Editing a helical minibinder against an AbiV family protein

The surface covered by this binder lies on an AbiV family abortive infection protein from Micrococcales. It is formed by helices and loops from near both ends of the target chain and from its middle, with hydrophobic side chains bordered by charged ones. The binder, 94 residues long, lay across it with its first and second helices.

Target sequence: MAQGSEFSSQQWLNGLLPEITSARRVLASADRLLRQDGTLERDIDAVLATYSIGVERLMKLALGTAAVSRGEGWPRNMGSTRQGWGHALDEMDERLRKTIREAVMVGGWDHQKLLDSWVCTLDNDPVWAATIKALRNYADAGRYHHLDQIRGGDVHSRSSWEMWEEVERAAIDGDAALTDHYLRTQNGAEFAPFEKALRHTVADAIKRWIAIVCLFGFHGVLGEDWKVMGADALPEDAIPVRALPGCDSR

Starting binder sequence: MEEELIELFKFFLNSLLESAEKIMKRFKNVKKVDELIELAEKVFKRQLRIIAELFVDQLDSEEEKKNIEKEVEERIKELEEFVKELKKEEKEKK

Predicted structure:
């Protein structure tokens, strides 16, 4: 049997499972932070830090298990922060989307139309696109933005809040009800309810991304090991598995 | 719509159980293999229940919610039988 390109029972039980469990718990904590009431701007660094840790772990596990399933072995540069891909979350996201798209394009999967709609969603979600940029900025230099201001001169990074405002803009622009709510705040009312709806809309978009990446696992698109690892990472109260808007009609 | 969700639920449930059994068969005869099988069994039971939770809140019919919960428990029993047979095979190893 070809056992050399597979995880040993020890690697699976003592490596993969603890890591995916940790990712799920970190992402659940980030979701709670984002949804809680209060002044988000004060907490945005904590939200971005917590999401970046969980997203990085999830993506590395998905990419790594997929690579092993293809007989390529665990990627050599995916290890610790120093030895791995670092914090290039936007590049990892592009790799993951490419890996998924190429696997789905082979065709012949159970529920192929659903998989096609999920690929469409991953490629066309403007809230996630803005989010992954904010997470990359935080991981590189954005968390030090105010220290760079103290040094004077040119600032080489955007603040976490500046990047988050782009996430919020994407969420507002993509949701007619939220757009209408936003416009009503310009007339002097309903700011607190709007801010809550906005935070929940962004949190729901991130949860949808997580759920889709996990749910590809049940079809075997990312290999047999991800089939069960993704199930363990699936968020509680995941967004419904029905076709997503704008991608279903294709 | 509920019919499509139920079909997808059954697909996910069967797919996960199938993979769990394949992965557990990969456990070689190593030190404490029975403990590893028991740990894996606990993990896979949790995963089967997570699938039920994914779908139950999206259904309107209370009868269908109960059917989902019943189906998951039946598949858990299937997993338990698989584990018993796997342990028996490991004790009879050469």
């Amino acid at each position: 049997m070809a056992q050399g390109s597979e995880f040993s029972s020890q690697q699976w039980l003592n490596g993969l499972l603890p890591e995916i469990t940790s990712a799920r718990r970190v992402l659940a904590s980030a979701d709670r932070l984002l949804r809680q009431d209060g002044t988000l701007e004060r907490d945005i660094d904590a939200v971005l830090a917590t999401y970046s840790i969980g997203v990085e772990r999830l993506m590395k596990l998905a990419l790594g298990t997929a690579a092993v399933s293809r007989g390529e072995g665990w990627p050599r540069n995916m290890g610790s922060t120093r030895q791995g891909w670092g914090h290039a979350l936007d590049e990892m996201d592009e790799r993951l989307r490419k890996t998924i798209r190429e696997a789905v394009m082979v065709g012949g999967w159970d529920h192929q139309k659903l998989l096609d709609s999920w690929v469409c969603t991953l490629d066309n979600d403007p809230v996630w696109a803005a989010t992954i940029k904010a997470l990359r900025n935080y991981a590189d230099a954005g968390r030090y933005h105010h220290l760079d201001q103290i040094r004077g001169g040119d600032v080489h990074s955007r603040s976490s809040w500046e990047m988050w405002e782009e996430v919020e803009r994407a969420a507002i622009d993509g949701d007619a009800a939220l757009t209408d709510h936003y416009l009503r705040t310009q007339n002097g009312a309903e700011f607190a309810p709007f801010e809550k709806a906005l935070r929940h809309t962004v949190a729901d978009a991130i949860k949808r991304w997580i759920a889709i990446v996990c749910l590809f696992g049940f079809h075997g698109v990312l290999g047999e090991d991800w089939k069960v690892m993704g199930a363990d990472a699936l968020p509680e109260d995941a967004i419904p598995v029905r076709a997503l808007p704008g991608c279903d009609s294709r | 719509m509920e019919e499509e969700l139920i079909e997808l639920f059954k697909f996910f449930l069967n797919s996960l159980l199938e993979s769990a059994e394949k992965i557990m068969k990969r456990f070689k005869n190593v030190k404490k293999v029975d403990e590893l099988i028991e740990l894996a069994e606990k993990v896979f039971k949790r995963q089967l229940r997570i699938i039920a939770e994914l779908f139950v809140d999206q259904l309107d019919s209370e009868e269908e919610k109960k059917n989902i919960e019943k189906e998951v428990e039946e598949r858990i029993k299937e997993l338990e039988e698989f584990v018993k047979e796997l342990k028996k095979e490991e004790k009879e190893k050469k």

All structures and outcomes here are a model's predictions, unverified by experiment.

At the start, binder Leu8, Phe11 and Phe12 on the first helix covered the target patch around His111, Leu114, Phe218 and His219. The second helix ran from target Leu13 and Leu17, past Val228 and Asp232, to Val241. Each trial was made on the best design so far, the incumbent, and compared with it.

1. Following V43K, the binder was predicted to bind more tightly. On the second helix, Val43 had simply packed against target Leu17. Lysine kept that contact and added a hydrogen bond to target Thr21 and a salt bridge to Asp232. Its hydrocarbon stem and charged tip seem to suit this boundary between nonpolar and polar surface, despite the like charge of target Arg24 nearby. The edit was carried forward.

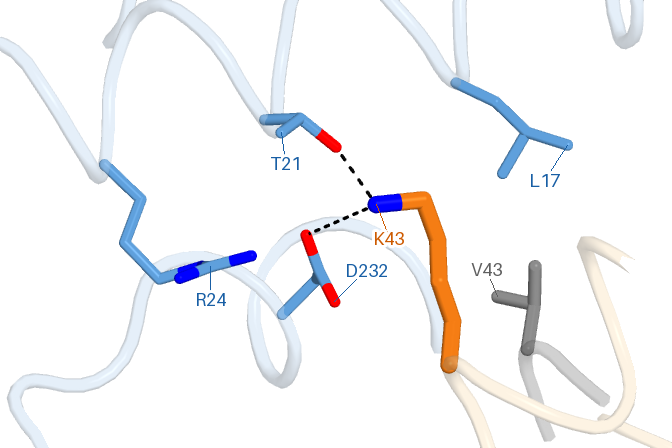
V43K beside target Leu17, Thr21, Arg24 and Asp232, with the old side chain gray, the new one orange and target residues blue. In every panel, a dashed line is a polar contact in that particular model; only those that persist from model to model count as bonds in the text.

2. The modeled complex suggested that Q58W loosened binding. Gln58, late in the second helix, had rested on target Pro240, and tryptophan reached Val241 as well. On the first helix, however, binder Ser15 and Ser19 lost their hydrogen bonds to target Lys227 and Glu224. The bulky ring may have gained local contact by unsettling the rest of the binder.

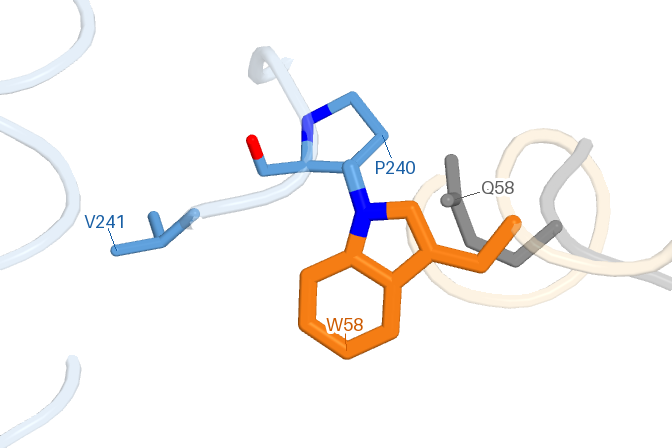
Q58W with target Pro240 and Val241.

3. For A20F/I51Q against the incumbent, the predicted advantage lay with the incumbent, by a wide margin. Ala20 on the first helix had only grazed target Val228, while Ile51 on the second lay against Phe218. The variant could not be placed reliably on the target. Crowding at position 20 or a polar amide in a hydrophobic contact at 51 could each be responsible.

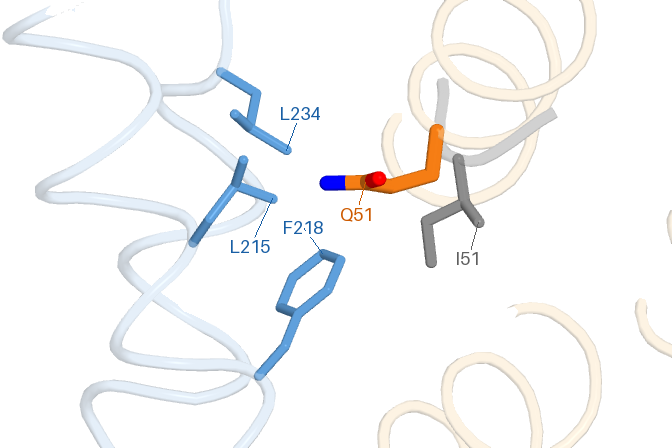
I51Q laid onto the earlier design's pose, with target Leu215, Phe218 and Leu234.

4. The predicted binding outlook for S15E/L54Y was roughly neutral. On the first helix, Glu15 replaced serine's hydrogen bonds to target Lys227 and the Phe218 backbone with a salt bridge to Lys227. On the second, Tyr54 kept leucine's contacts with target Ala238 and Val241, reached Ala211 and Leu234, and hydrogen-bonded to the Pro235 backbone. Neighboring binder Phe55 lost Val241, so gains and losses may have cancelled. Neither edit was kept.

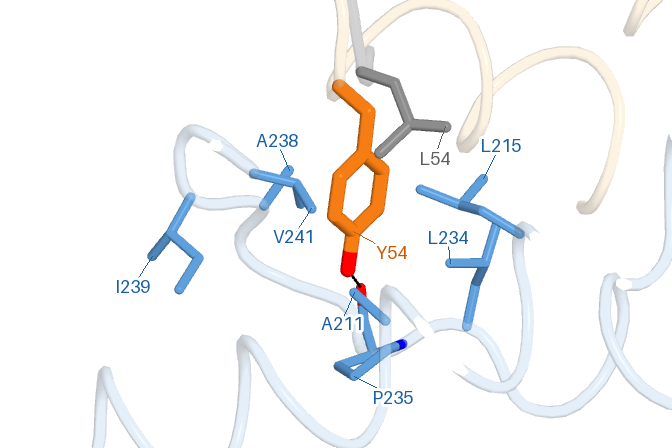
L54Y among target Ala211, Leu234, Pro235, Ala238 and Val241.

5. The predicted affinity of F12A/K43E sank far below the incumbent's, and the model found no dependable placement. Alanine removed the ring that had covered target Leu215, Phe218 and His219. Glutamate put a negative charge where Lys43 had paired with target Asp232. Either change could plausibly do harm, and the trial did not separate them.

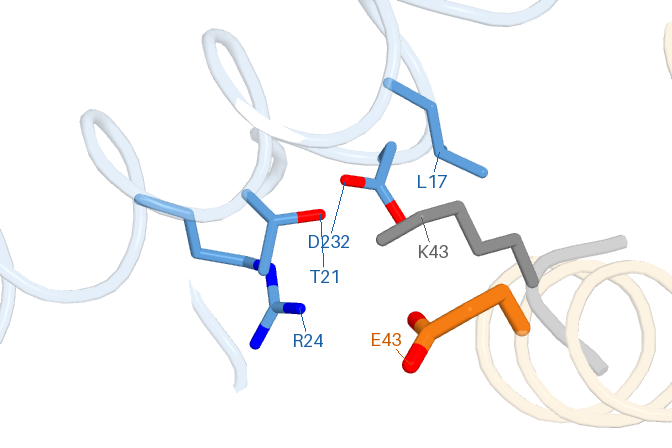
K43E with target Leu17, Thr21, Arg24 and Asp232.

6. With L5M/R46L, the computed strength of binding shrank. Near the start of the first helix, methionine touched target Val241 where leucine had touched Arg242. On the second helix, Arg46 had formed salt bridges to target Asp232 and Glu236 and hydrogen bonds to the backbone of Asp232 and Leu234. Leucine, which can do neither, made no lasting contact, and binder Lys43 also lost its bond to target Thr21. The loss of this polar network is the likelier cause.

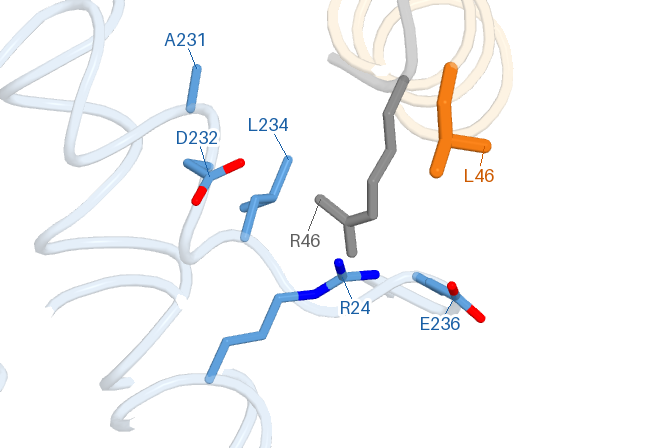
R46L with target Arg24, Asp232, Leu234 and Glu236.

7. After L5A/K32L, the binder was expected to bind much less tightly. Leu5 had lain against target Arg242, and Lys32, in the loop between the first two helices, had brushed Leu13. Neither replacement held a contact. Binder Leu54 and Phe55 also came away from target Val241, and Leu16 from Val228. The direct losses look small for such a drop, so the edits may have disturbed how the helices sat.

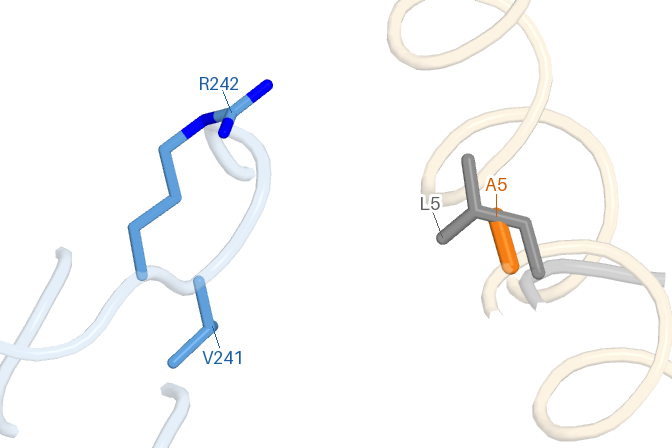
L5A with target Val241 and Arg242.

8. Modeling suggested that F11K/Q58K greatly loosened binding. Phe11 had lain against target Asp110, His111 and His219, and Gln58 against Pro240. The variant had no trustworthy binding position. Lysine at 11 might have been expected to pair with Asp110, but it offers no flat face to the histidines, and lysine at 58 brought positive charge toward target Arg242. Which mattered more is unresolved.

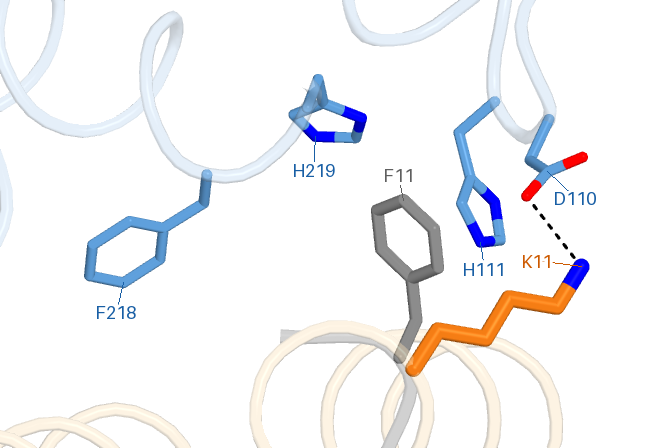
F11K with target Asp110, His111, Phe218 and His219.

9. Between L16W/I23Y and the incumbent, the prediction strongly favored the incumbent. Both positions lie on the first helix and had contacted target Val228. Tyr23 kept isoleucine's contacts with Trp12 and Val228 and added Leu17, but Trp16 found no stable partner. Binder Phe12 also lost target Leu215 and His219, suggesting that the added bulk pushed the helix out of place.

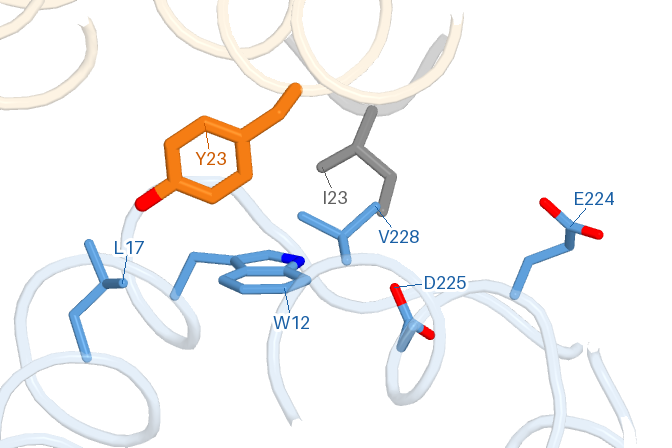
I23Y with target Trp12, Leu17 and Val228.

10. For I23H/F27D, the predicted outlook for binding was negative. Toward the end of the first helix, Ile23 and Phe27 had both pressed on target Trp12. His23 stayed there but lost Val228, Asp27 kept no contact, and binder Arg26 lost its salt bridge to target Asp225. New contacts elsewhere did not compensate. A small carboxylate is probably a poor substitute for a phenyl ring against tryptophan.

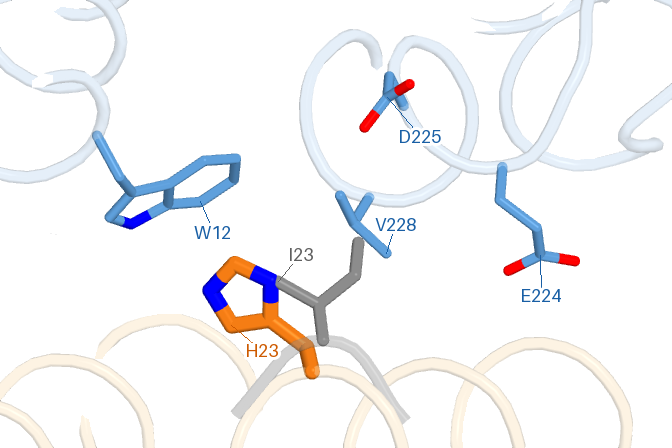
I23H with target Trp12, Asp225 and Val228.

11. With L5M/F27E, modeled affinity fell well below the incumbent's, and no convincing arrangement of the complex emerged. The edits replaced the leucine on target Arg242 and the phenylalanine on Trp12. Both acids tried at position 27 had now accompanied a decline, but so had both uses of L5M, and neither edit was tested alone.

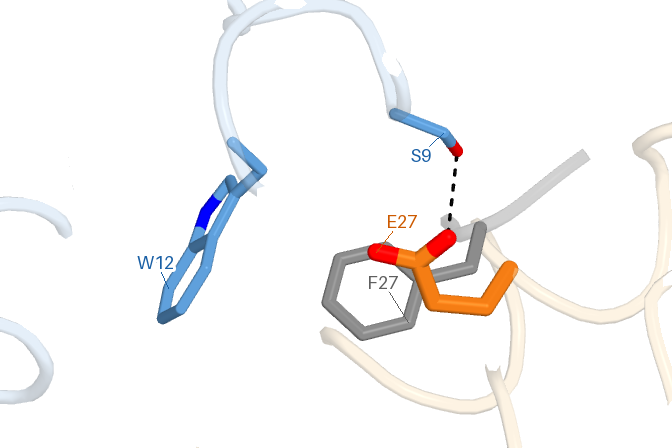
F27E with target Ser9 and Trp12.

12. For L8A/L16V, the predicted strength of binding diminished. Leu8 had spanned target His111, Leu114 and Val241, whereas alanine reached only His111. Val16 touched target Phe218 instead of Val228. Binder Ser19 lost its hold on target Glu224 and Lys227, although Glu18 gained a salt bridge to Lys227. The shorter side chains probably left the first helix less well seated.

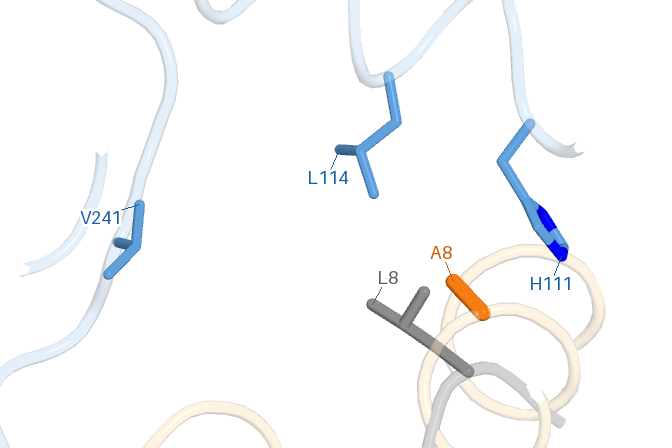
L8A with target His111, Leu114 and Val241.

13. Following L8Y/F44Y, the binder was predicted to hold the target less tightly. Tyr8 kept target His111 and Leu114, gave up Val241, reached Trp118 and hydrogen-bonded to His219. On the second helix, Tyr44 exchanged phenylalanine's packing on target Val228 for a hydrogen bond to Asp232. Binder Leu16 also left Val228, and Ser15 and Ser19 lost hydrogen bonds. The new polar contacts apparently did not repay these losses.

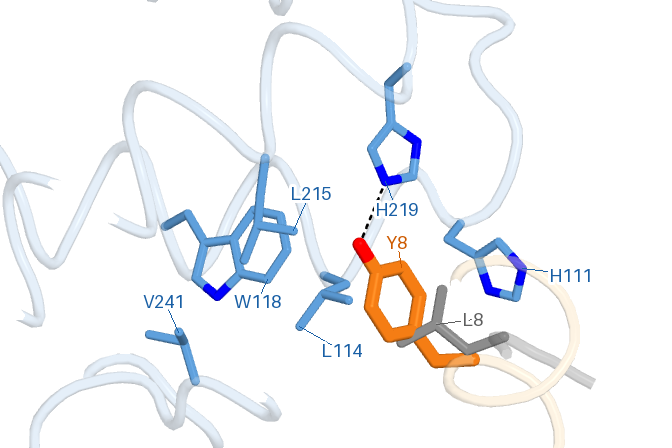
L8Y with target His111, Leu114, Trp118, His219 and Val241.

14. The modeled complex indicated that I23L/Q58S tightened binding. Leu23 retained target Trp12 and lost Val228. Ser58 left Pro240, settled against target Arg242 and hydrogen-bonded to the backbone of Val241 and Arg242. Binder Asp57 took over Pro240, and Asp60 in the following loop gained a salt bridge to Arg242. A small hydroxyl side chain may have let this end of the helix approach more closely, though its effect was not isolated. Both edits were carried forward.

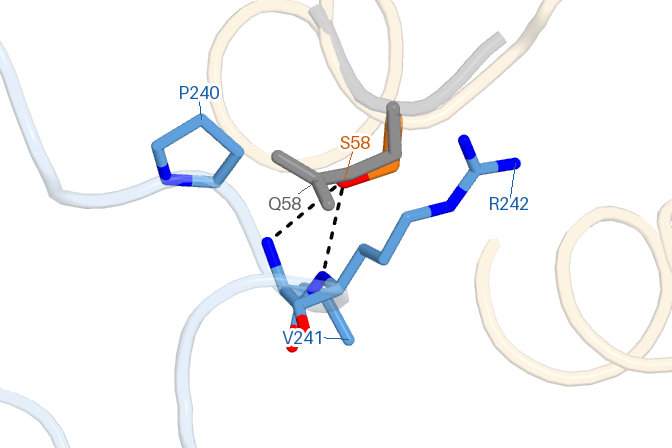
Q58S with target Pro240, Val241 and Arg242.

15. For F55W/S58W versus the incumbent, the computed advantage went heavily to the incumbent. Trp55 lost phenylalanine's contact with target Val241. Trp58 lay on Pro240, without the hydrogen bonds serine had made to Val241 and Arg242. Since tryptophan at 58 had been unfavorable alone in trial 2, it probably contributed here too.

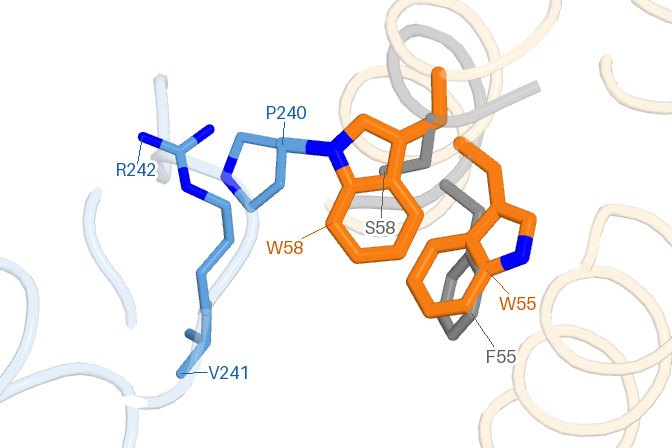
F55W/S58W with target Pro240, Val241 and Arg242.

16. The predicted outlook for S15V/Q47V binding was positive. Val15 gave up serine's hydrogen bond to the target Phe218 backbone and packed against Phe218 and Lys227. On the second helix, Val47 shed glutamine's hydrogen bonds to target Asp232 and the Val228 backbone while staying against Ala231 and Asp232. Hydrogen bonds at an interface must repay the cost of displacing water, so compact nonpolar groups may have served better at one or both sites. Both edits were carried forward.

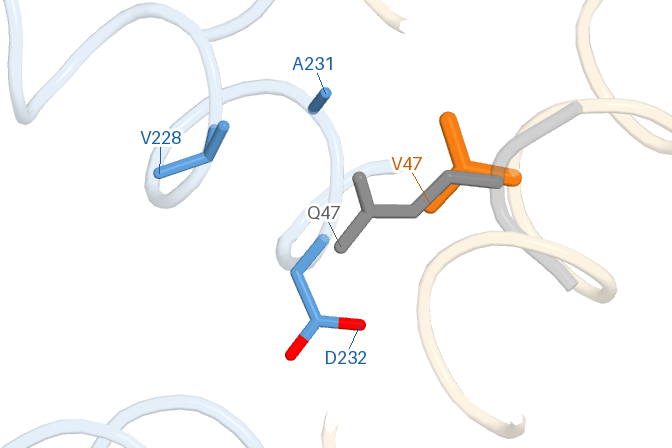
Q47V with target Val228, Ala231 and Asp232.

17. The expected affinity of F27W dropped far below the incumbent's. Tryptophan touched target Ser9 and Trp12, just as phenylalanine had. Binder Leu36 lost target Trp12 and Glu7 lost His111, while other first-helix residues gained packing. The larger ring may have crowded its neighbors, but the contacts do not explain so large a fall.

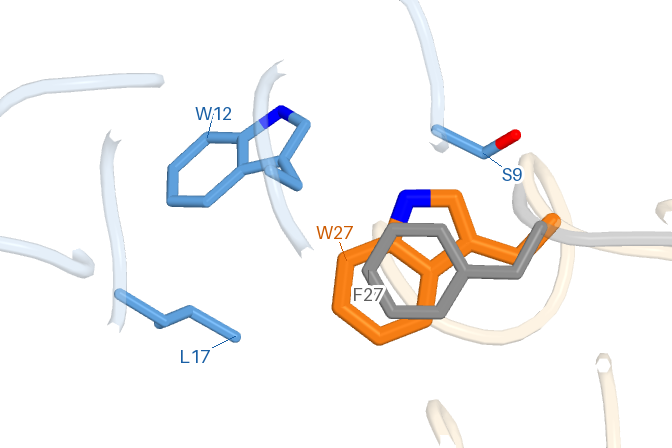
F27W with target Ser9, Trp12 and Leu17.

The best design came from trial 16 and carried S15V/I23L/V43K/Q47V/Q58S. It was predicted to bind far better than the starting design, with a confidently modeled interface.

Final binder sequence: MEEELIELFKFFLNVLLESAEKLMKRFKNVKKVDELIELAEKKFKRVLRIIAELFVDSLDSEEEKKNIEKEVEERIKELEEFVKELKKEEKEKK

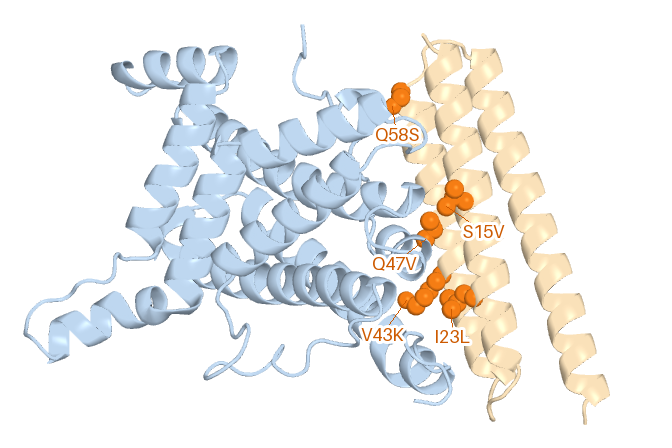
The whole final complex, with the target pale blue, the binder pale orange and side chains that differ from the start as orange spheres.

The predictions favored a hydrophobic center with polar contacts along its edge, although most edits came in pairs and the individual preferences are inferences. Binder Leu8, Phe11 and Phe12 covered the target patch around His111 and Phe218, supported by Ile51, while Phe44 sat on target Val228. Compact valines suited binder positions 15 and 47, and leucine at 23 with phenylalanine at 27 suited target Trp12. Long, positive side chains at binder 43 and 46 were favored near target Asp232 and Glu236. So was a small hydrogen-bonding residue at 58, beside Phe55, against target Val241 and Arg242.

The predictions argued against trimming the hydrophobic anchors or replacing them with charged residues, and against removing the positive charges facing target Asp232. They also disfavored extra bulk, since every variant that introduced tryptophan, at binder position 16, 27, 55 or 58, fared worse, even when the ring gained a contact of its own.